# Fitting a minibinder to an aspartate carbamoyltransferase regulatory chain

The edge of a beta strand poses a particular chemical problem. Its backbone offers hydrogen bonds, but water satisfies those already, so a partner must also suit the greasy and charged side chains around it. The site here combines such a strand with a helix and several loops, on the aspartate carbamoyltransferase regulatory chain of a Xanthomonadales bacterium. Every structure and binding effect described below is computed, not measured.

The target sequence: MSQKYMKVERIEHGTVIDHILPSMAFDVLRVLGLSRDKTMSILVNSHSKKGGRKDILKFEGVELSAEEANLVALVSPKATINIIVGGKVVKKFNAEAPPVVRGILTCSNPNCISNQDEPITTEFRLGKDESHRYVCTYCERDIVDLAKRVSA

The starting binder, 68 residues long: QLDIAEAIDKFFKQFDVSKESVKALKKIAKPVDYLQIIIDKDGEIIVIAKKKDGIPQFKLKLKDKSSN

The two are predicted to dock like this:
Amino acid sequence: MSQKYMKVERIEHGTVIDHILPSMAFDVLRVLGLSRDKTMSILVNSHSKKGGRKDILKFEGVELSAEEANLVALVSPKATINIIVGGKVVKKFNAEAPPVVRGILTCSNPNCISNQDEPITTEFRLGKDESHRYVCTYCERDIVDLAKRVSA
Amino acid sequence: QLDIAEAIDKFFKQFDVSKESVKALKKIAKPVDYLQIIIDKDGEIIVIAKKKDGIPQFKLKLKDKSSN
Repeated sequence: MSQKYMKVERIEHGTVIDHILPSMAFDVLRVLGLSRDKTMSILVNSHSKKGGRKDILKFEGVELSAEEANLVALVSPKATINIIVGGKVVKKFNAEAPPVVRGILTCSNPNCISNQDEPITTEFRLGKDESHRYVCTYCERDIVDLAKRVSA
Repeated sequence: QLDIAEAIDKFFKQFDVSKESVKALKKIAKPVDYLQIIIDKDGEIIVIAKKKDGIPQFKLKLKDKSSN
């Protein structure tokens, strides 16, 4: 029996990010920029209880900060953050999309000044309207394919 | 109907793993329901193909060249 897989399947202390949009787990991982000195598990195309599919991320020994949890909402707004202590969920919440994002997105407008080899930190603001779209503060265009614009 | 092959491509873009490993995984993963990918603290990557009930079908051990 593989104790290693049983342990990662059910973590004692850490964070489980549930209800990630299908295929978005790796984009969430990239946005978080977490150190790889901790064990992590990625479930790709898992079943959702209400039907359909989801991705799940599990981090052993890591408790996400509120700021980190909010970055998850940048990529996957319906994700649920579960903090695990003693093998039990002690805190469960939905992350909120951050109002301003700096330095982790590349503008999708190739003519933007931020894409012209200038030392400019990118900045995006969450639109106040219906769609939770992010707008570049330099060129004032909506970012297209946000998950693809996440830089390392 | 999510394409597991697409998810595998995204995964291997993030990790420096050989194209042969990607091909082998895609061939093996076609009959499975979902994947579990475990990355341990030493950078070892284990891919487990699973049925709907979570029972492992097979596992594949990979090395991330960029983790060193």

The binder's first strand pairs with the target's, with Leu35, Ile37 and Ile39 making backbone hydrogen bonds to target Val44, Ile42 and Met40. Its first helix lies against target Phe26 and Asp27. Each design is built from, and compared with, the best so far, called the baseline.

## L35D

With L35D, predicted binding is far weaker. Binder Leu35 sits in the first strand, paired with target Val44, and the aspartate version has no reliable placement on the target. Aspartate is a poor strand former and is costly to shield from water, either of which could undermine the pairing. Leucine stays.

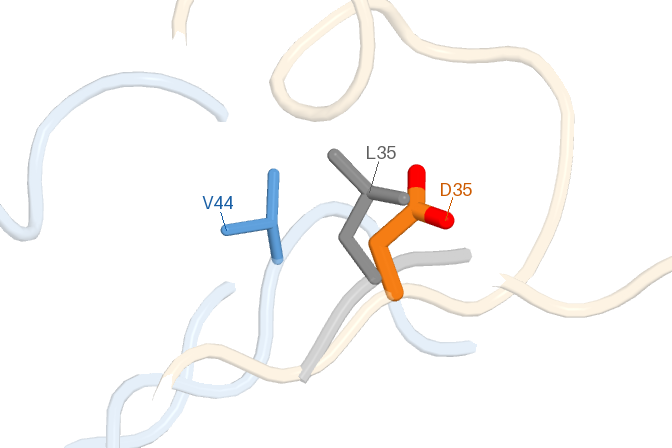
L35D beside target Val44, with the old side chain in gray, the new one in orange and the target in blue. Here and below, any dashes link polar atoms that lie close in one sampled model; the discussion ignores those that don't recur across predictions.

## I37A + K52L

I37A + K52L scores far below the baseline. Binder Ile37 pairs with target Ile42 and rests against target Phe26, while the binder's loop residue Lys52 touches target His47. The new complex is too uncertain to read contacts from. Alanine plausibly leaves a hollow beside the aromatic ring, but the substitutions are not tested separately, and both are dropped.

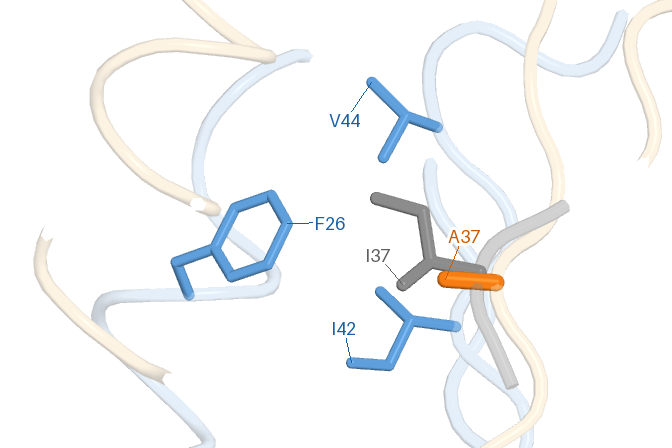
I37A with target Phe26, Ile42 and Val44.

## F11W + I39Y

The pair F11W + I39Y leaves the prediction about level. In the binder's helix, Phe11 touches target Phe26, and tryptophan also reaches Ala25, Leu29 and Ile42. Binder Tyr39 keeps the backbone bond and packing with target Met40 and adds contact with Arg36. The larger rings fit without any net benefit, so the baseline stands.

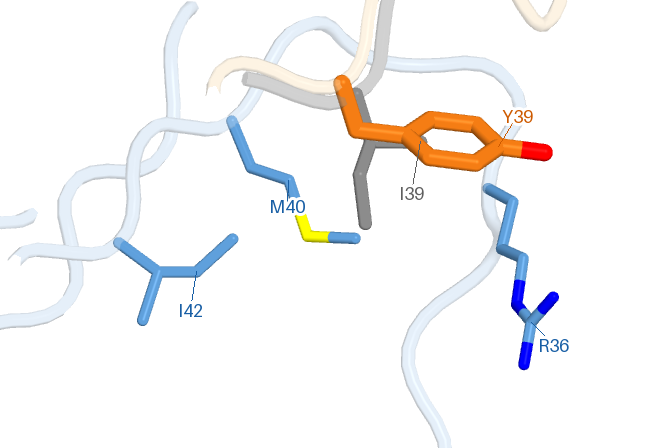
I39Y among target Arg36, Met40 and Ile42.

## L2I + L60A

L2I + L60A comes out ahead in the prediction. Near the binder's N terminus, Leu2 touches target Pro22, Ser23 and Asn45, whereas isoleucine keeps only Asn45. Position 60, in the third strand, has no lasting target contact in either form.

Elsewhere, binder Phe15 gains target Leu29 and binder Ile37 gains packing with target Ile42, while binder Ile38 leaves target Tyr5. The hydrophobic center may be settling more snugly, though which substitution causes this is unclear. Both enter the baseline.

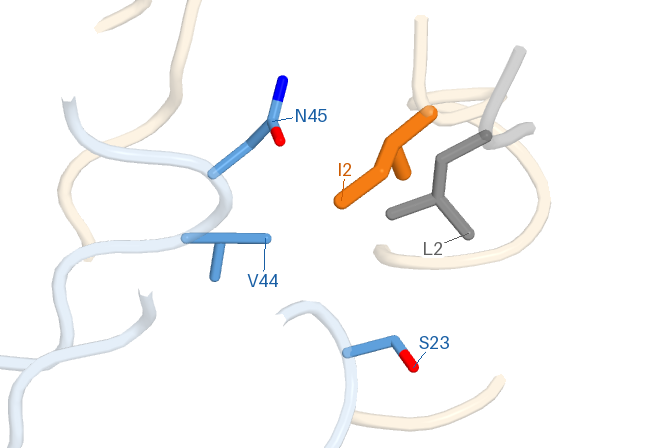
L2I near target Ser23, Val44 and Asn45, with the old binder laid onto the new pose.

## L35A + Q36L

A predicted loss follows from L35A + Q36L. Binder Ala35 retains the backbone bond to target Val44. Next door, binder Leu36 still meets target Leu43 but cannot make glutamine's hydrogen bonds to Glu9 and Ser41, and contacts with target Ser46 and His47 also lapse. The cost could lie in those lost bonds or in alanine's smaller size and weaker strand preference. Neither substitution is kept.

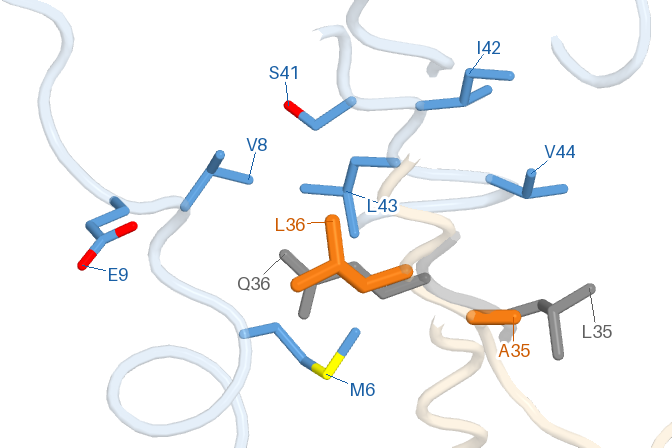
L35A + Q36L with target Glu9, Ser41, Leu43 and Val44.

## Q14L + V32A + Y34E

Predicted binding is stronger with Q14L + V32A + Y34E. Binder Gln14 only grazes the target helix, whereas leucine sits against its Phe26, Leu29 and Arg30. Binder Glu34 gives up tyrosine's contact with target Asn45, stays against Ser46 and His47, and adds a hydrogen bond to that histidine. Position 32, in a loop, remains without a steady partner, and binder Leu35 now packs against target Val44.

A nonpolar side chain on a largely nonpolar patch is an attractive explanation, but the new hydrogen bond may also contribute. All three substitutions carry forward.

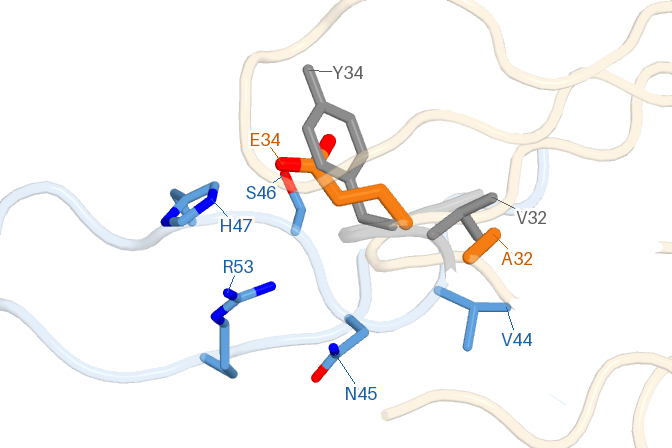
V32A + Y34E near target Asn45, Ser46, His47 and Arg53.

## Q36F + K41R + G43P

Q36F + K41R + G43P brings a large predicted loss. Binder Phe36 lies across target Val8, Glu9, Ser41 and Leu43, covering two polar residues to which glutamine donates or accepts hydrogen bonds. Binder Lys41 sits near the like charge of target Lys7, while arginine finds no steady partner. Proline removes a faint contact between binder Gly43 and target Arg36 and, lacking a backbone NH, may distort the second strand. The blame cannot be divided, and the design is set aside.

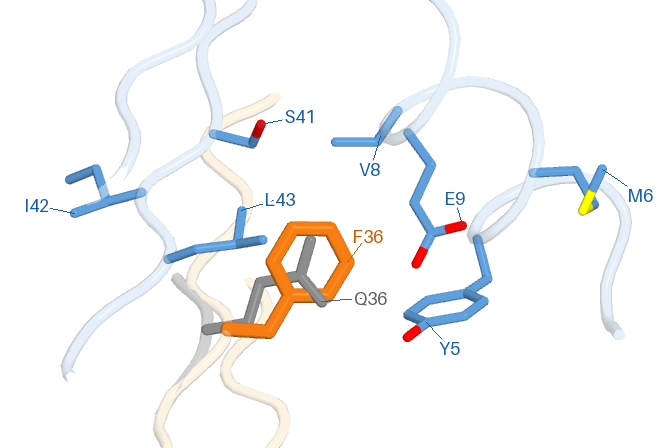
Q36F against target Val8, Glu9, Ser41 and Leu43.

## Q1S + D3N

Q1S + D3N scores about the same as the baseline. The original residues at the binder's tip hardly engage the target. Both replacements hydrogen-bond to target Asn45, and Asn3 also touches target Pro22. Other contacts come and go, including lost packing from binder Phe11 to target Ile42 and from binder Phe15 to target Met40. The exchanges may cancel, and neither substitution is retained.

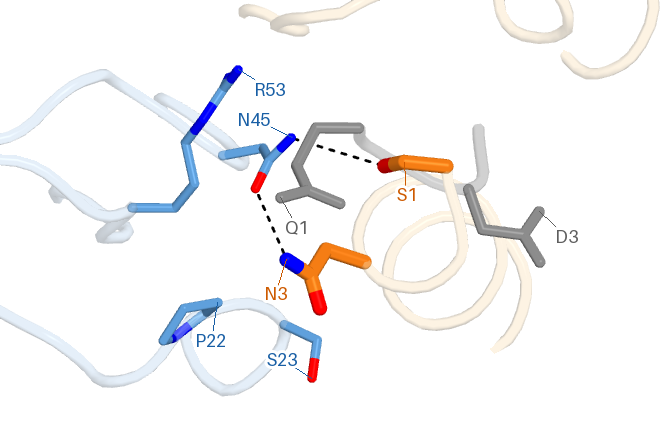
Q1S + D3N near target Pro22, Ser23 and Asn45, with the old binder overlaid on the new pose.

## I48K

I48K produces a predicted gain. In the binder's second strand, Ile48 brushes target Tyr5 and Met6, and lysine brushes only Met6, which explains little. The binder also shifts: its Lys10 hydrogen-bonds to the backbone of target Ser23, its Lys41 meets target Lys38, and its Ile55 meets target Met6. The hydrogen bond from binder Gln36 to target Ser41 and the salt bridge from binder Asp64 to target Arg36 disappear. The benefit may come from this repositioning, and Lys48 joins the baseline.

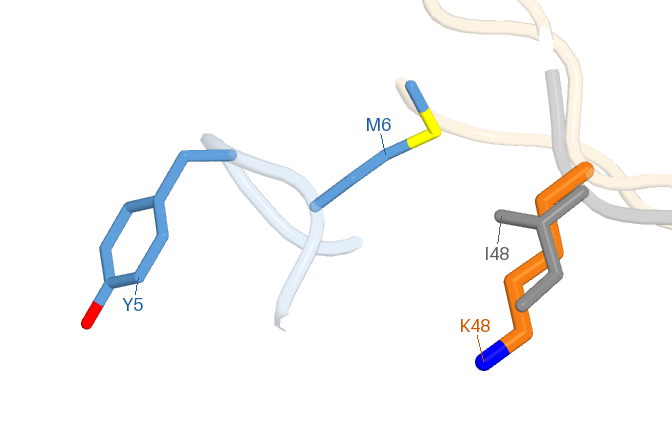
I48K beside target Tyr5 and Met6.

## I4M + K48R

I4M + K48R scores above the baseline. In the first helix, binder Ile4 only skims target Val44 and Asn45, while the longer, flexible methionine settles against Val44. Binder Arg48, like lysine, scarcely reaches target Met6, and binder Ile37 loses its packing with target Ile42. Better cover for the valine is a reasonable explanation, though methionine is not tested alone. Both substitutions are kept.

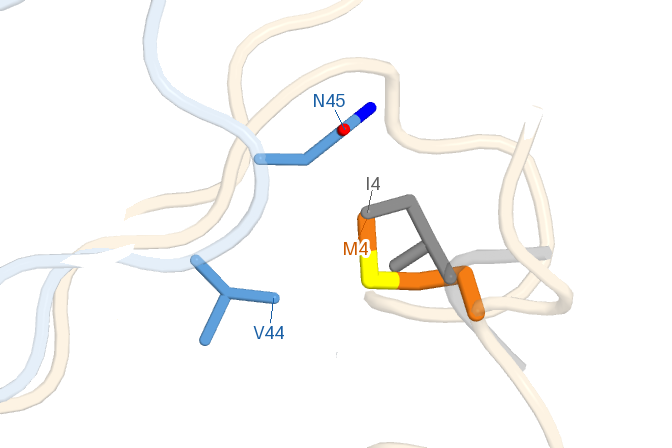
I4M with target Val44 and Asn45.

## Q36M

Predicted binding is essentially unchanged by Q36M. In this baseline, binder Gln36 touches target Met6 and Leu43 and hydrogen-bonds to the backbone of Lys7. Methionine keeps the packing and swaps the bond for contact with target Val8, apparently an even trade. Glutamine remains.

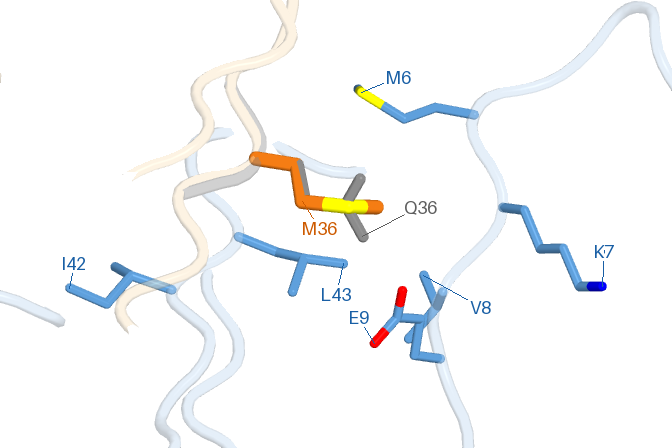
Q36M among target Met6, Lys7, Val8 and Leu43.

## I2P

I2P comes out level in the prediction. Proline touches the same target residues as binder Ile2, namely Pro22, Ser23 and Asn45, and binder Ile37 regains packing with target Ile42. A terminal loop can probably accommodate the rigid ring at little cost. The baseline keeps isoleucine.

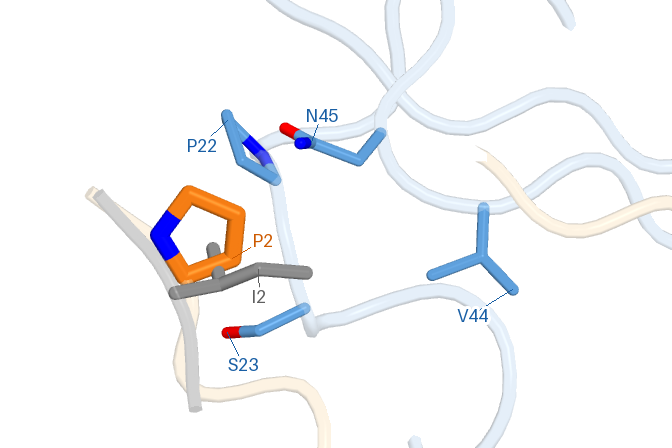
I2P beside target Pro22, Ser23 and Asn45.

## D33F + Q36T

There is no clear predicted change with D33F + Q36T. Binder Phe33 preserves the backbone hydrogen bond to target Asn45 but loses aspartate's salt bridge to Arg53. Binder Glu34 takes over that bridge, which may cushion the loss. The short Thr36 side chain keeps target Leu43 while giving up Met6 and Lys7, and binder Lys50 and Ile55 also leave that methionine. Neither substitution is adopted.

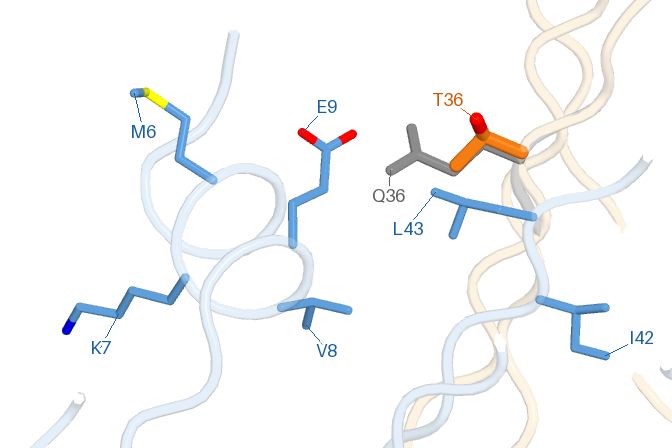
Q36T with target Met6, Lys7 and Leu43.

## L35F + Q36M

L35F + Q36M falls far behind in the prediction. Binder Phe35 keeps leucine's backbone bond and packing with target Val44, and binder Met36 again touches target Met6, Val8 and Leu43. However, binder Met4 moves from target Val44 to Asn45, and binder Phe15 loses target Met40.

Since Q36M alone is neutral on this same baseline, the evidence points to L35F, by itself or in combination. The ring may crowd a space that leucine fits. The pair is discarded.

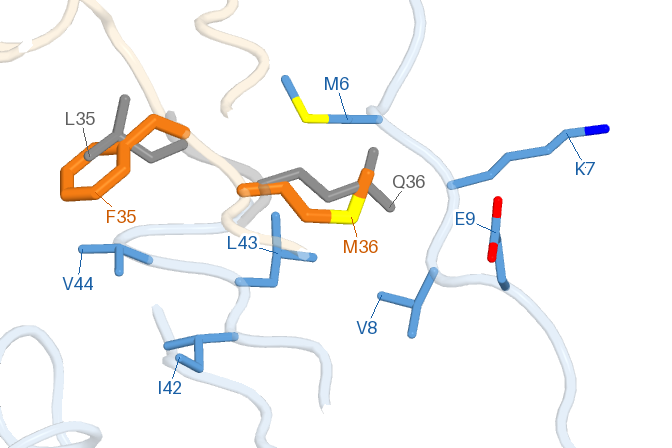
L35F + Q36M near target Met6, Val8, Leu43 and Val44.

## A7K + I37K + R48F

With A7K + I37K + R48F, predicted binding is much weaker. The binder adopts a different pose. Its Ala7 only grazes target Phe26 and Val44, whereas lysine meets Ser23 and Phe26 and forms a salt bridge with Asp27. Binder Phe48 touches target Thr39 in place of arginine's faint contact with Met6.

Binder Lys37, meanwhile, loses both the packing with target Phe26 and the backbone bond to Ile42. A charge at this nonpolar spot probably disrupts the strand pairing, although the other substitutions may share the blame. None is kept.

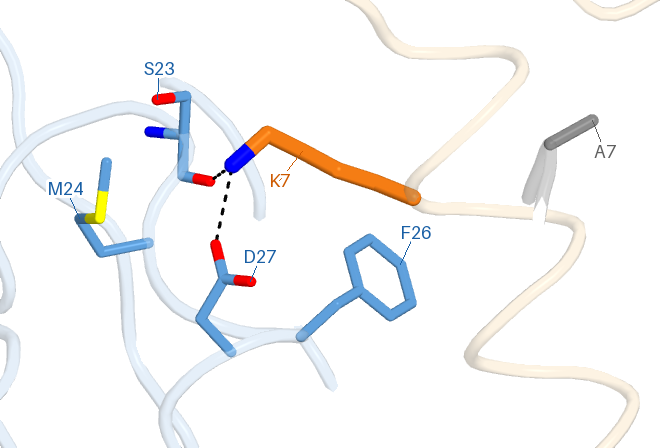
A7K with target Ser23, Phe26 and Asp27, with the old binder superimposed on the new pose.

## I2M + K10Q + R48E

I2M + K10Q + R48E scores far below the baseline. Binder Lys10 bonds to the backbone of target Ser23, lies against Phe26 and pairs with the charge of Asp27, while neutral glutamine merely skims Phe26 and Arg30. As the pose shifts, binder Met2 retains only a trace of contact with target Ser23, and binder Glu48 brushes target Tyr5 instead of Met6. Losing the lysine's interactions is a likely cost, but the charge reversal at position 48 could also matter. The baseline holds.

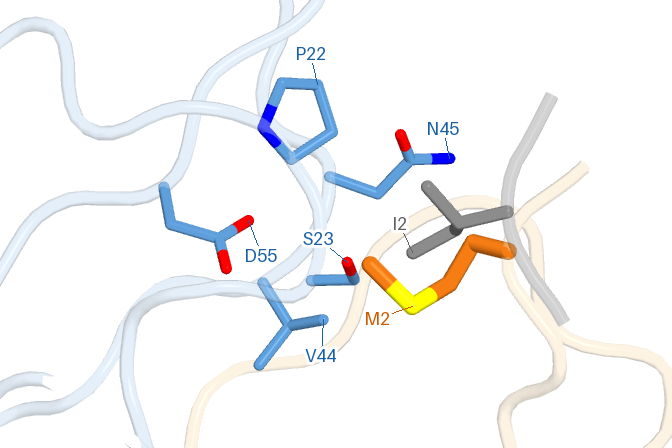
I2M near target Pro22, Ser23 and Asn45.

## D40E

D40E makes no appreciable difference to the prediction. At the end of the first strand, binder Asp40 hardly reaches target Thr39, and glutamate's extra carbon allows a hydrogen bond. That bond may be worth little more than the ones to water that it replaces. Aspartate stays.

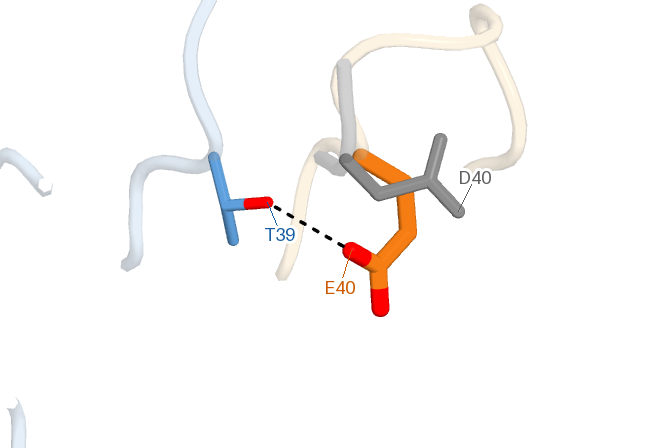
D40E beside target Thr39.

## F11K + E34I

F11K + E34I gives a steep predicted loss. Binder Lys11 still touches target Phe26, as phenylalanine does, and adds a salt bridge to Asp27. Its neighbor Lys10, however, loses its packing against both and its bond to target Ser23. Binder Ile34 keeps glutamate's contact with target Ser46 and adds Met6. Replacing an aromatic ring with a second lysine may unsettle the helix contact, though this substitution is not isolated. Both are dropped.

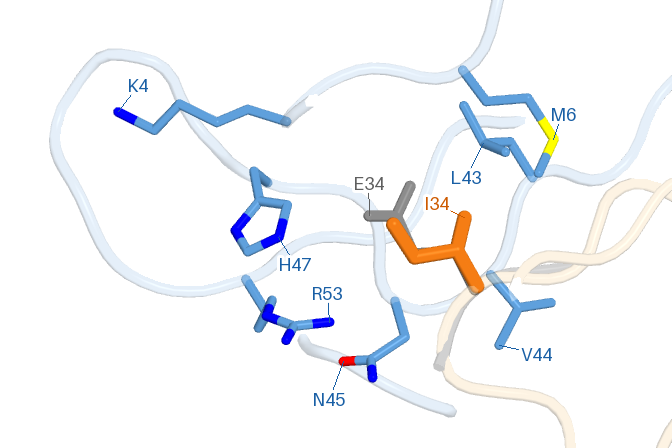
E34I with target Met6, Asn45, His47 and Arg53.

## The final design

The best design carries L2I + I4M + Q14L + V32A + Y34E + I48R + L60A. Its predicted binding is far stronger than that of the starting binder, and its interface is modelled with confidence.

Its sequence: QIDMAEAIDKFFKLFDVSKESVKALKKIAKPADELQIIIDKDGEIIVRAKKKDGIPQFKAKLKDKSSN

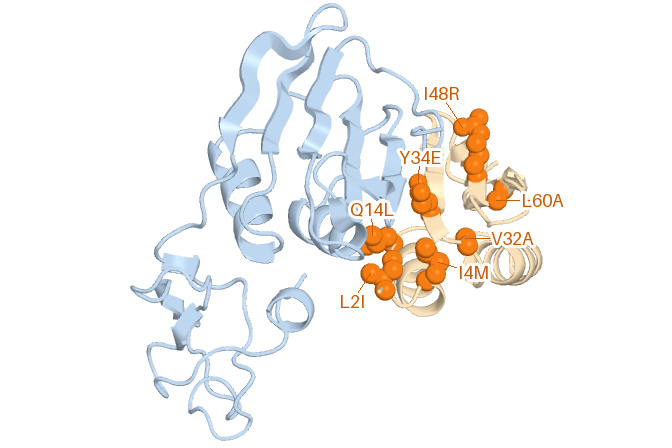
The whole final complex, with the target in pale blue, the binder in pale orange and the side chains that differ from the start as orange spheres.

## What this target wants from a binder

The predictions favor a strand that pairs with target Met40, Ile42 and Val44 and carries medium-sized nonpolar side chains at binder positions 35 and 37. Every design that replaces Leu35 or Ile37 comes out behind, although most include other substitutions. Charge or a small side chain looks risky at either position, as does an aromatic ring at 35.

Along the binder's helix, the favored set is Met4 against target Val44, with Phe11, Leu14 and the following Phe15 covering the patch around target Phe26 and Leu29. Positive charge suits binder position 10, opposite target Asp27, while position 11 seems best kept aromatic. Near target Arg53, an acid at binder position 33 or 34 can supply the salt bridge. At binder position 48, lysine gives a predicted gain and arginine appears in the best design, despite little direct contact.

Binder positions 2, 36, 39 and 40 tolerate some variation, but extra contacts there need not strengthen predicted binding. The predictions favor protecting the paired strand and its neighboring nonpolar patch over adding hydrogen bonds or salt bridges around them.